# Fitting an antibody to a YbjN domain

The antibody Fv studied here covered a mixed surface on a YbjN domain-containing protein from Actinomyces. Its heavy chain met the end of a helix and the adjoining loop, where acidic side chains and exposed backbone offered polar partners. Its light chain lay against another helix, bearing arginines and methionines, and a neighbouring strand. All structures and binding outcomes described here came from a structure prediction model, and none was measured.

Target sequence: MSTQPAVTLERVESWLTGEDLVFEHDDEGDIMVGFENCYFAFYMQAEGELLLARAYWRGRFPAEQMPELHDLADAHHQKAYGPRLSVLASQGDEGQETAILGTQMVEYVAQGRSDEQLAAFMDLVMRMNMRLFADIEERYPALVTWGDD

Starting antibody: VH: EVQLQESGPSLVKPSQTLSLTCSVTGDSVTSARWSWIRKFPGNKLEYMGYIRPGGSTSYHPSLKSRISITRDTSKNQYYLQLNSVTTEDTATYYCARGQLKYWGQGTSVTVSS VL: DIVLTQSPATLSVTPGDSVSLSCRASQSVYYFLHWYQQKSHESPRLLIKYISSRESGIPSRFSGSGSGTDFTLSINSVETEDFGMYFCQQFEETPSTFGGGTKLEIK

Computed backbone of the complex, before any changes:
């Protein structure tokens, strides 16, 4: 069985560039991709054996909605193959307690991936998260405070 | 900086094969998704298919039996081949890159006896 | 195939007017919707990605909005260079499809 090329963040960048997606690096070299409603972070873990994709929805919930959001995440996990959906504590602009929604998808890449295999993972990450966030925005339209310039 | 230019015949007879070339400058044909789109009389656009960086292809289901998209990395070109054309294939054909940010200028093809 | 229906087919306006162009999908396309402009004798030009993200170099008078099946391209204070055809595109599922277009023309 032949070995596929190692997965690296440079190859993730190459995919993003080939799809005309703009990205930045943080101070640790991780990839950040911004959209109006969310952002994605891509990074390697376990000494290059794991490629992680996380996404964060831009909307913020009052902290008292956390039980409802945990029910939302549970319902999502009961019916969908991914992404993993987490309810995260956060602070609003004026220091108030809020909650946000974050996601994670992980690919075990210790044996490498072809360009086609890597592209399939990247496409899945984009599609699953954007579908999920669209559904969240339909459910909570009052929290969609962006999209008019 | 990325530029695409279509070339090929402007007239093709029914039942023949339409062959078009897209010449790419400012980027490699192996570093992006490269597409063919056509515009019919009446301003109807159709996304015909594309070739991925790894060389695999994806085609519109209605064209799958007669379309082929290939490339030549040494010439930095990619190609459309459409077999068994009819007058319904008369259109302006465009090549395009990625999420369709970069387009060629288009080439008009008429299928007529 | 997902059908995109654009309305109106033609919109006649005076420069300075603000307009909205509609694109309706036959089923949800989530965020996977782009908008293009095509002027006479030119290739399509990408304006808006993923419903609302303006492409680099596109004037701020262009904006996109909508969700699910209903999408809108808005042009605030139309300029003379804005006249031409406008298309929406979905890429939620294969085959990717385009709307029939809206022609924006001078009154």
């Amino acid at each position: 069985m032949s070995t596929q090329p190692a997965v690296t963040l440079e190859r993730v960048e190459s995919w993003l560039t080939g799809e005309d997606l703009v990205f930045e690096h943080d101070d640790e070299g991780d990839i950040m991709v911004g959209f109006e409603n969310c952002y994605f972070a891509f990074y390697m873990q376990a000494e290059g054996e794991l490629l992680l994709a996380r996404a964060y929805w831009r909307g913020r919930f009052p902290a008292e909605q956390m039980p409802e959001l945990h029910d939302l995440a549970d319902a999502h996990h009961q019916k969908a193959y991914g992404p993993r959906l987490s309810v995260l504590a956060s602070q609003g602009d004026e220091g108030q307690e809020t909650a946000i929604l974050g996601t994670q998808m992980v690919e075990y890449v210790a044996q490498g991936r072809s360009d086609e295999q890597l592209a399939a993972f990247m496409d899945l990450v984009m599609r699953m998260n954007m579908r999920l966030f669209a559904d969240i925005e339909e459910r909570y339209p009052a929290l969609v405070t962006w999209g008019d310039d | 900086e990325v530029q695409l230019q279509e070339s090929g015949p402007s007239l093709v007879k029914p039942s023949q094969t339409l062959s078009l070339t897209c010449s790419v400058t400012g980027d490699s044909v192996t570093s992006a998704r490269w597409s063919w789109i056509r515009k019919f009389p009446g301003n109807k656009l159709e996304y015909m298919g594309y070739i991925r960086p790894g060389g695999s292809t994806s085609y519109h289901p209605s064209l799958k039996s007669r379309i082929s998209i290939t490339r030549d990395t040494s010439k930095n070109q990619y190609y459309l081949q459409l077999n068994s054309v009819t007058t319904e294939d008369t259109a302006t054909y465009y090549c395009a890159r990625g999420q369709l940010k970069y387009w060629g200028q288009g080439t008009s093809v008429t299928v007529s006896s | 195939d997902i059908v995109l229906t654009q309305s109106p087919a033609t919109l006649s306006v005076t420069p300075g007017d603000s307009v909205s162009l509609s694109c309706r999908a036959s089923q949800s396309v989530y965020y996977f919707l782009h908008w293009y402009q095509q002027k006479s004798h030119e290739s399509p030009r990408l304006l808006i990605k993923y419903i609302s993200s303006r492409e680099s170099g596109i004037p701020s008078r262009f904006s996109g909005s909508g969700s699910g099946t209903d999408f809108t391209l808005s042009i605030n204070s139309v300029e003379t260079e804005d006249f031409g055809m406008y298309f929406c595109q979905q890429f939620e599922e294969t085959p990717s499809t385009f709307g029939g277009g809206t022609k924006l023309e001078i009154k």

Residues are numbered sequentially along each chain, not by an antibody numbering scheme.

## 1. CDR-H1, CDR-L2 and CDR-L3

Heavy-chain A32→H with light-chain S53→T and T94→D raised predicted affinity, and all were kept. The alanine had rested against target G18. Histidine, larger and polar, also reached target T17 and hydrogen-bonded to its backbone, while heavy-chain R97 lost its own bond there. Light-chain position 53 still only grazed target E36, and position 94 had no steady partner. The histidine was thus the likeliest contributor, though it was not tested alone.

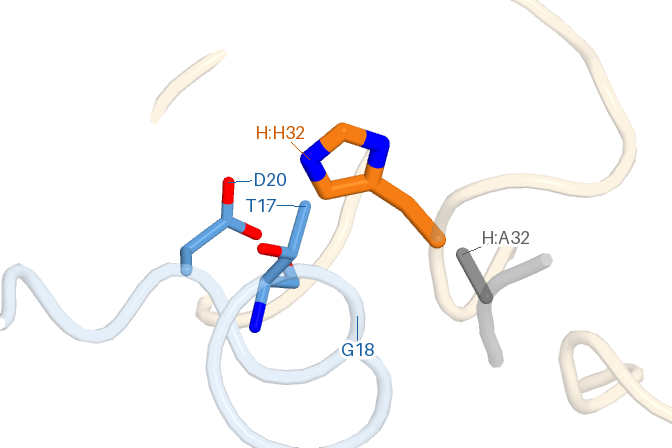
Heavy-chain A32→H beside target T17, G18 and D20, with the old side chain gray, the new one orange and target residues blue. Throughout, dashed lines are the polar contacts of just the one model drawn; the description keeps to bonds found in a majority of the models.

## 2. CDR-L1

Light-chain F32→M was disfavored by the calculation and dropped. Both side chains lay against target R127 and M130, so no lost partner at this position explained the result. A flat, rigid ring may have fitted those long side chains better than flexible methionine did.

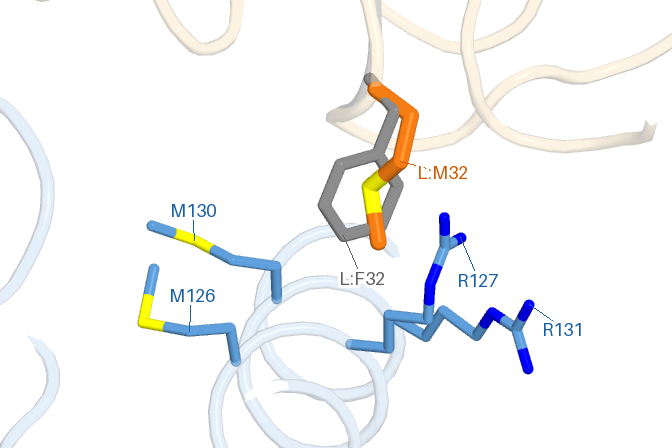
Light-chain F32→M beside target M126, R127, M130 and R131.

## 3. CDR-H1, CDR-H2, CDR-L2 and CDR-L3

With heavy-chain H32→A and S56→A and light-chain T53→S and E92→D, predicted affinity fell, and the mutant was discarded. The alanines gave up the histidine's hold on target T17 and the serine's hydrogen bond to target E116. Light-chain D92 kept the salt bridge to target R131 and added one to R127, but this apparently could not offset the losses.

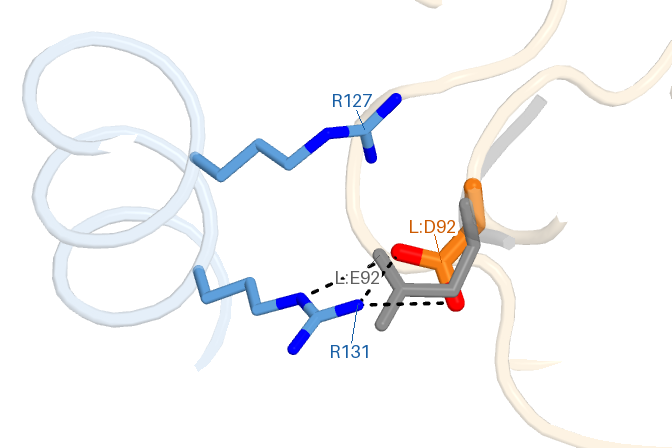
Light-chain E92→D beside target R127 and R131.

## 4. The heavy-chain loops

Heavy-chain S31→D, R52→Y, S58→G and K101→Q were together expected to help, and this mutant became the best design so far. Neither the arginine nor the lysine had held a steady contact. In their places, tyrosine hydrogen-bonded to target E19, and glutamine settled against target D20 and hydrogen-bonded to it. Heavy-chain D31 stayed peripheral, and G58 had no steady partner. Even beside acidic residues, a well-placed neutral donor may offer more than an unengaged positive charge.

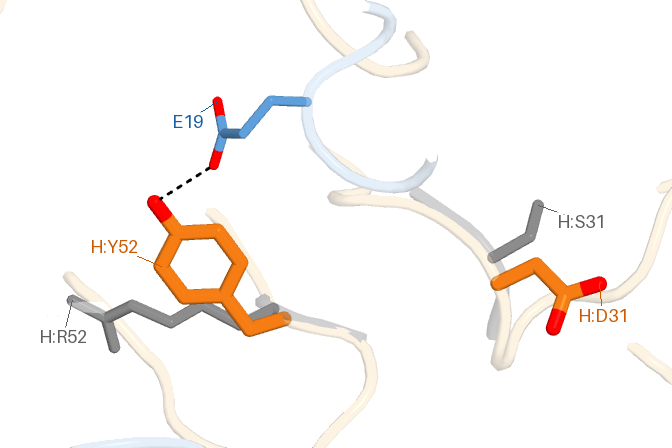
Heavy-chain S31→D and R52→Y with target E19.

## 5. CDR-L1

Light-chain F32→V had a strongly negative predicted effect and was dropped. Valine lost the ring's contacts with target R127 and M130, and the antibody shifted, drawing light-chain Y31 away from target N37 and A134 toward M126 and R127. The short, branched side chain probably could not span the gap, suggesting that phenylalanine also helped position its neighbours.

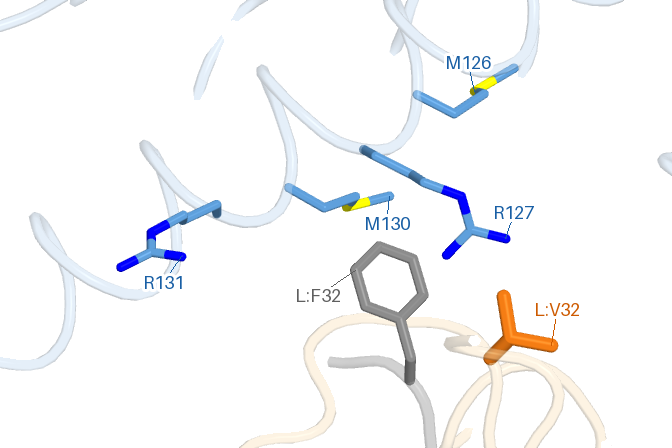
Light-chain F32→V beside target M126, R127, M130 and R131.

## 6. CDR-H2, CDR-H3 and CDR-L1

Heavy-chain G54→Y and G98→F with light-chain F32→S were heavily disfavored, and none was kept. No reliable pose emerged, so only the old contacts offered clues. Serine removed the ring that had met target R127 and M130. The glycines had skirted target D115 and the G18–D20 stretch, respectively, and bulky replacements might have crowded the interface or strained their loops.

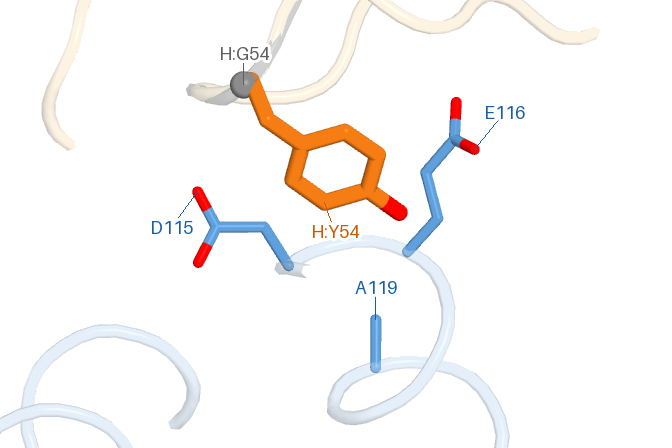
Heavy-chain G54→Y with target D115, E116 and A119.

## 7. The heavy-chain loops

The reversions H32→A, Y52→R and Q101→K in the heavy chain lowered predicted affinity and were discarded. The histidine had by now been hydrogen-bonding to target D20 as well as the T17 backbone, whereas alanine merely touched G18. Arginine lost the tyrosine's bond to target E19, and lysine stayed against D20 but bonded through its backbone. Side-chain hydrogen bonds to this patch seemed valuable, at least as a group.

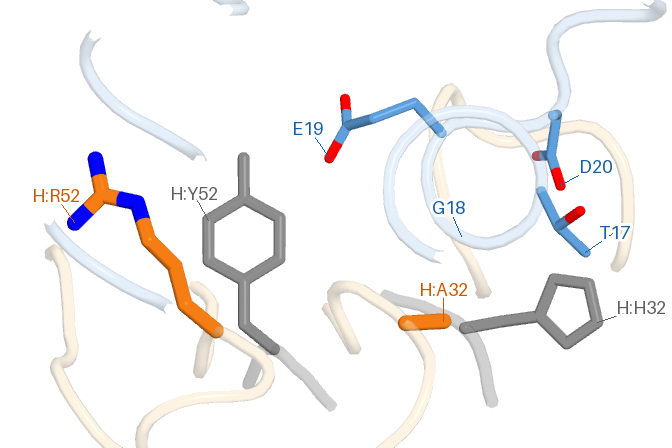
Heavy-chain H32→A and Y52→R with target T17, G18, E19 and D20.

## 8. CDR-H1

Heavy-chain W34→R was favored by the calculation and carried forward. Neither residue touched the target steadily, so the contacts did not explain the gain. An indirect effect on the neighbouring heavy-chain H32 and R33 was one possibility.

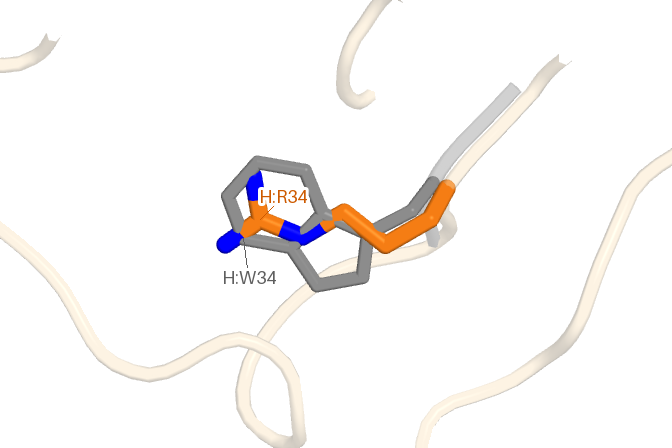
Heavy-chain W34→R, with no target residue near enough to be drawn.

## 9. CDR-H1 and CDR-H2

Heavy-chain D31→G, R33→K and Y52→K left predicted affinity about level, and the best design so far stood. Lysine at heavy-chain position 33 lost the salt bridge to target E19 but preserved the backbone-to-backbone hydrogen bond with G18. The replaced aspartate was peripheral, and the tyrosine had by this stage only been brushing target E19. The salt bridge therefore looked dispensable, unless the accompanying mutations masked its loss.

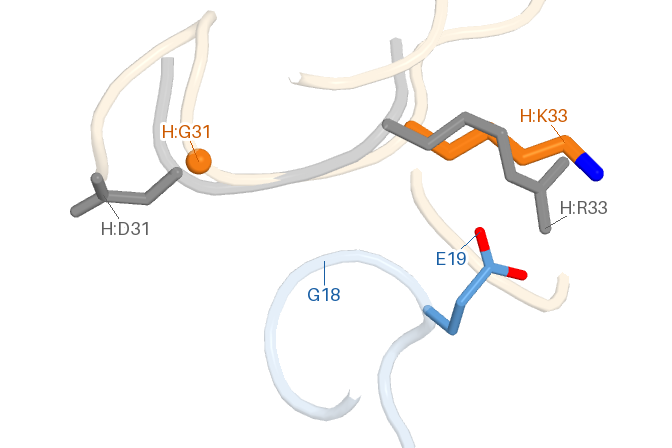
Heavy-chain R33→K and D31→G beside target G18 and E19.

## 10. CDR-H1

Heavy-chain R33→P was expected to hurt severely and was dropped. The mutant could not be placed on the target with confidence. Unlike arginine and lysine, proline has no backbone amide hydrogen and restricts the shape of a loop. It may therefore have broken the backbone pairing with target G18 that lysine had preserved, besides removing the positive charge near E19.

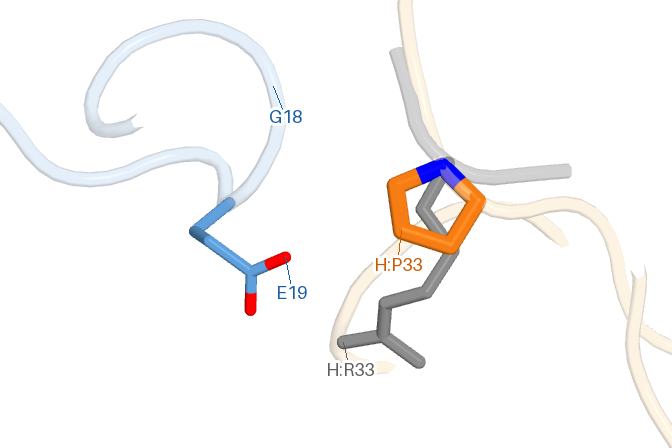
Heavy-chain R33→P with target G18 and E19.

## 11. CDR-L2 and CDR-L3

The predicted effect of light-chain Y50→W, S52→Y and E92→D was positive, and all entered the best design so far. The old tyrosine had lain against target F35 and M130, while the broader tryptophan covered L21 and F35. At light-chain position 52, a hydrogen bond to target E36 was traded for ring contact with W146 and G147, and light-chain Y31 gained a hydrogen bond to that same tryptophan. Aspartate simply kept the glutamate's partners. Greater burial of nonpolar surface plausibly explained the gain, though neither ring was tested separately.

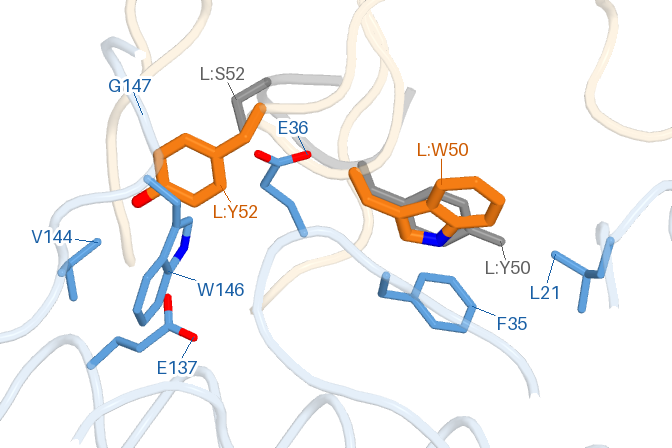
Light-chain S52→Y and Y50→W with target residues including L21, F35, E36, W146 and G147.

## 12. CDR-H1, CDR-H3, CDR-L2 and CDR-L3

After heavy-chain D31→S and Q101→K with light-chain W50→Y and D92→E, predicted affinity fell steeply, and the mutant was discarded. Target D20 lost its hydrogen bonds from heavy-chain positions 101 and 32, and the smaller ring at light-chain position 50 reached target F35 but not L21. The other mutated positions kept their contacts, which pointed to the D20 and L21 losses as likely causes.

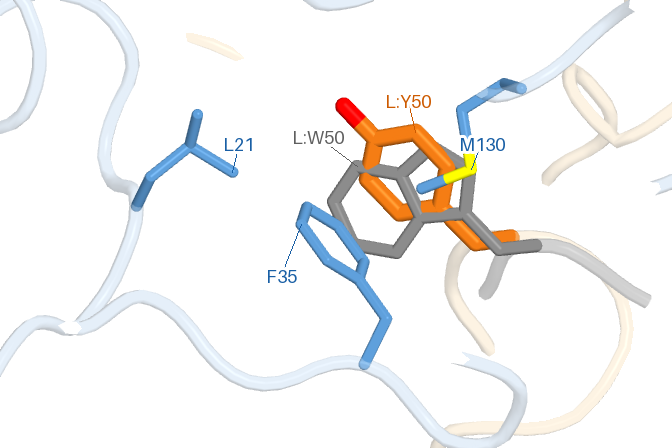
Light-chain W50→Y beside target L21, F35 and M130.

## 13. CDR-H1, CDR-H2 and CDR-L2

Heavy-chain H32→A and Y52→R with light-chain T53→S were disfavored and not kept. Alanine again forfeited the hydrogen bonds to target T17 and D20, and heavy-chain Q101 also lost its bond to D20. The other mutated positions were marginal before and after. Every mutant that removed this histidine had fared worse, although always in company with other mutations.

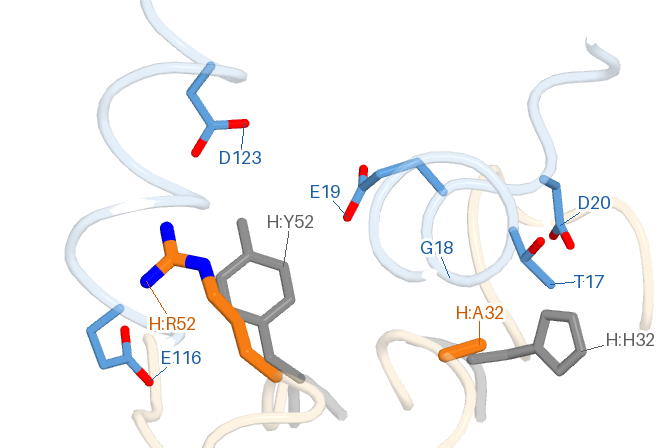
Heavy-chain H32→A and Y52→R with target T17 through D20, E116 and D123.

## 14. CDR-H2, CDR-H3 and CDR-L1

Heavy-chain P53→R and R97→Y with light-chain Y30→K had a large negative predicted effect and were dropped. With no dependable pose, the cause remained uncertain. Tyrosine could not replace the arginine's salt bridge to target D20, and losing proline may have loosened CDR-H2. Lysine removed a ring that had covered target R131, A134 and D135, and may have been repelled by R131.

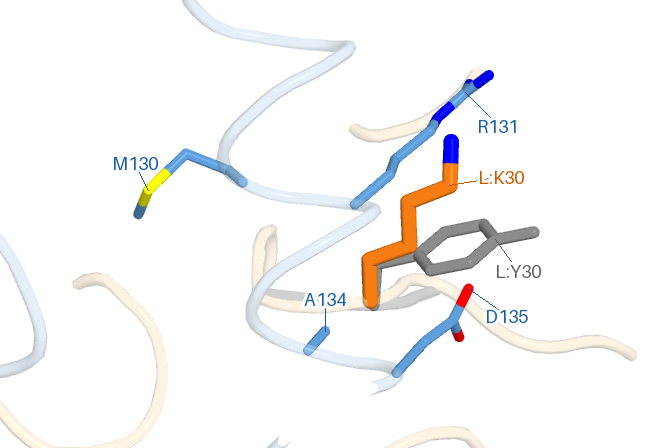
Light-chain Y30→K, laid onto the earlier design's pose, with target M130, R131, A134 and D135.

## 15. CDR-L1 and CDR-L2

Light-chain Y30→H, F32→L and Y52→P sharply lowered predicted affinity, leaving the best design so far in place. Again the placement was unreliable. The original rings had covered the target helix from R127 to D135 and the loop at W146 and G147. Smaller replacements probably filled these surfaces poorly, and proline may also have distorted CDR-L2.

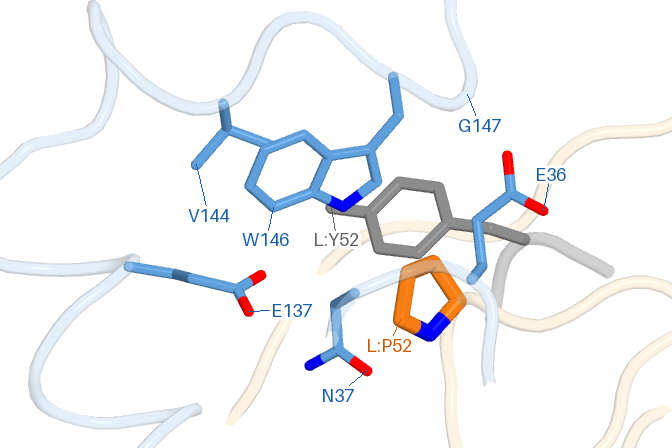
Light-chain Y52→P with target residues including E36, V144, W146 and G147.

## 16. CDR-L1 and CDR-L2

Light-chain Y31→L, F32→A and T53→K were strongly disfavored and discarded. The tyrosine had touched target N37, M130, A134 and E137 while hydrogen-bonding to E137 and W146. Leucine, lacking both ring and hydroxyl, retained only A134, and alanine lost target R127 and M130. Lysine did form a salt bridge with target E36, but this seemed poor compensation for the lost aromatic contacts.

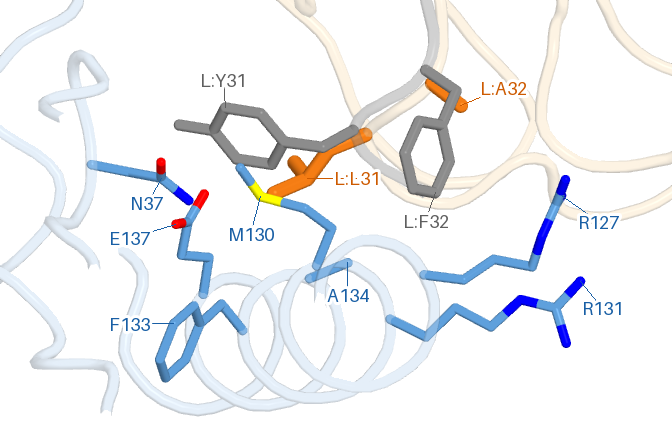
Light-chain Y31→L and F32→A with target residues including N37, R127, M130, A134 and E137.

## What this target wants from a binder

Mutant 11 was the best design overall, with predicted affinity far above that of the start. It carried heavy-chain S31→D, A32→H, W34→R, R52→Y, S58→G and K101→Q, and light-chain Y50→W, S52→Y, S53→T, E92→D and T94→D.

Final antibody: VH: EVQLQESGPSLVKPSQTLSLTCSVTGDSVTDHRRSWIRKFPGNKLEYMGYIYPGGSTGYHPSLKSRISITRDTSKNQYYLQLNSVTTEDTATYYCARGQLQYWGQGTSVTVSS VL: DIVLTQSPATLSVTPGDSVSLSCRASQSVYYFLHWYQQKSHESPRLLIKWIYTRESGIPSRFSGSGSGTDFTLSINSVETEDFGMYFCQQFDEDPSTFGGGTKLEIK

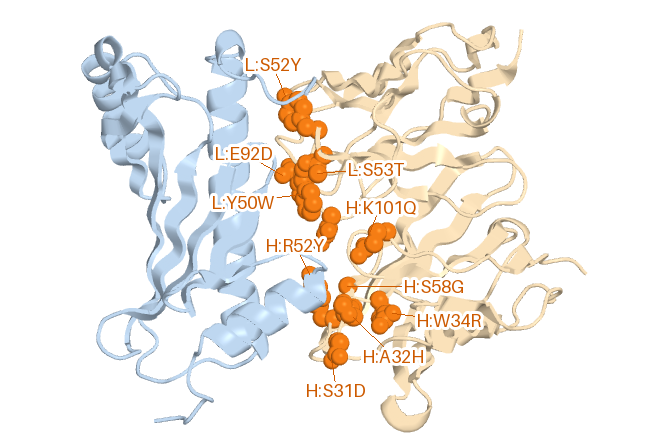
The whole final complex, with the target pale blue, the antibody pale orange and side chains that differ from the start as orange spheres.

Along target T17 to D20, the predictions favored well-placed polar groups. Heavy-chain H32 and Q101 supplied hydrogen bonds, R97 a salt bridge, and position 33, as arginine or lysine, a backbone pairing. Heavy-chain R34 was also favored, for reasons the contacts did not reveal.

In the light chain, the predictions favored aromatic rings: Y30, Y31 and F32 along the target helix, W50 over target L21 and F35, and Y52 against target W146. Only light-chain F32 among these was tested alone, so its case was the firmest. Either acidic residue at light-chain position 92 paired with target R131.

The calculation disfavored smaller or more flexible replacements for light-chain F32, proline at heavy-chain position 33, and combinations that stripped hydrogen bonds from target D20 or traded aromatic contacts for a new salt bridge.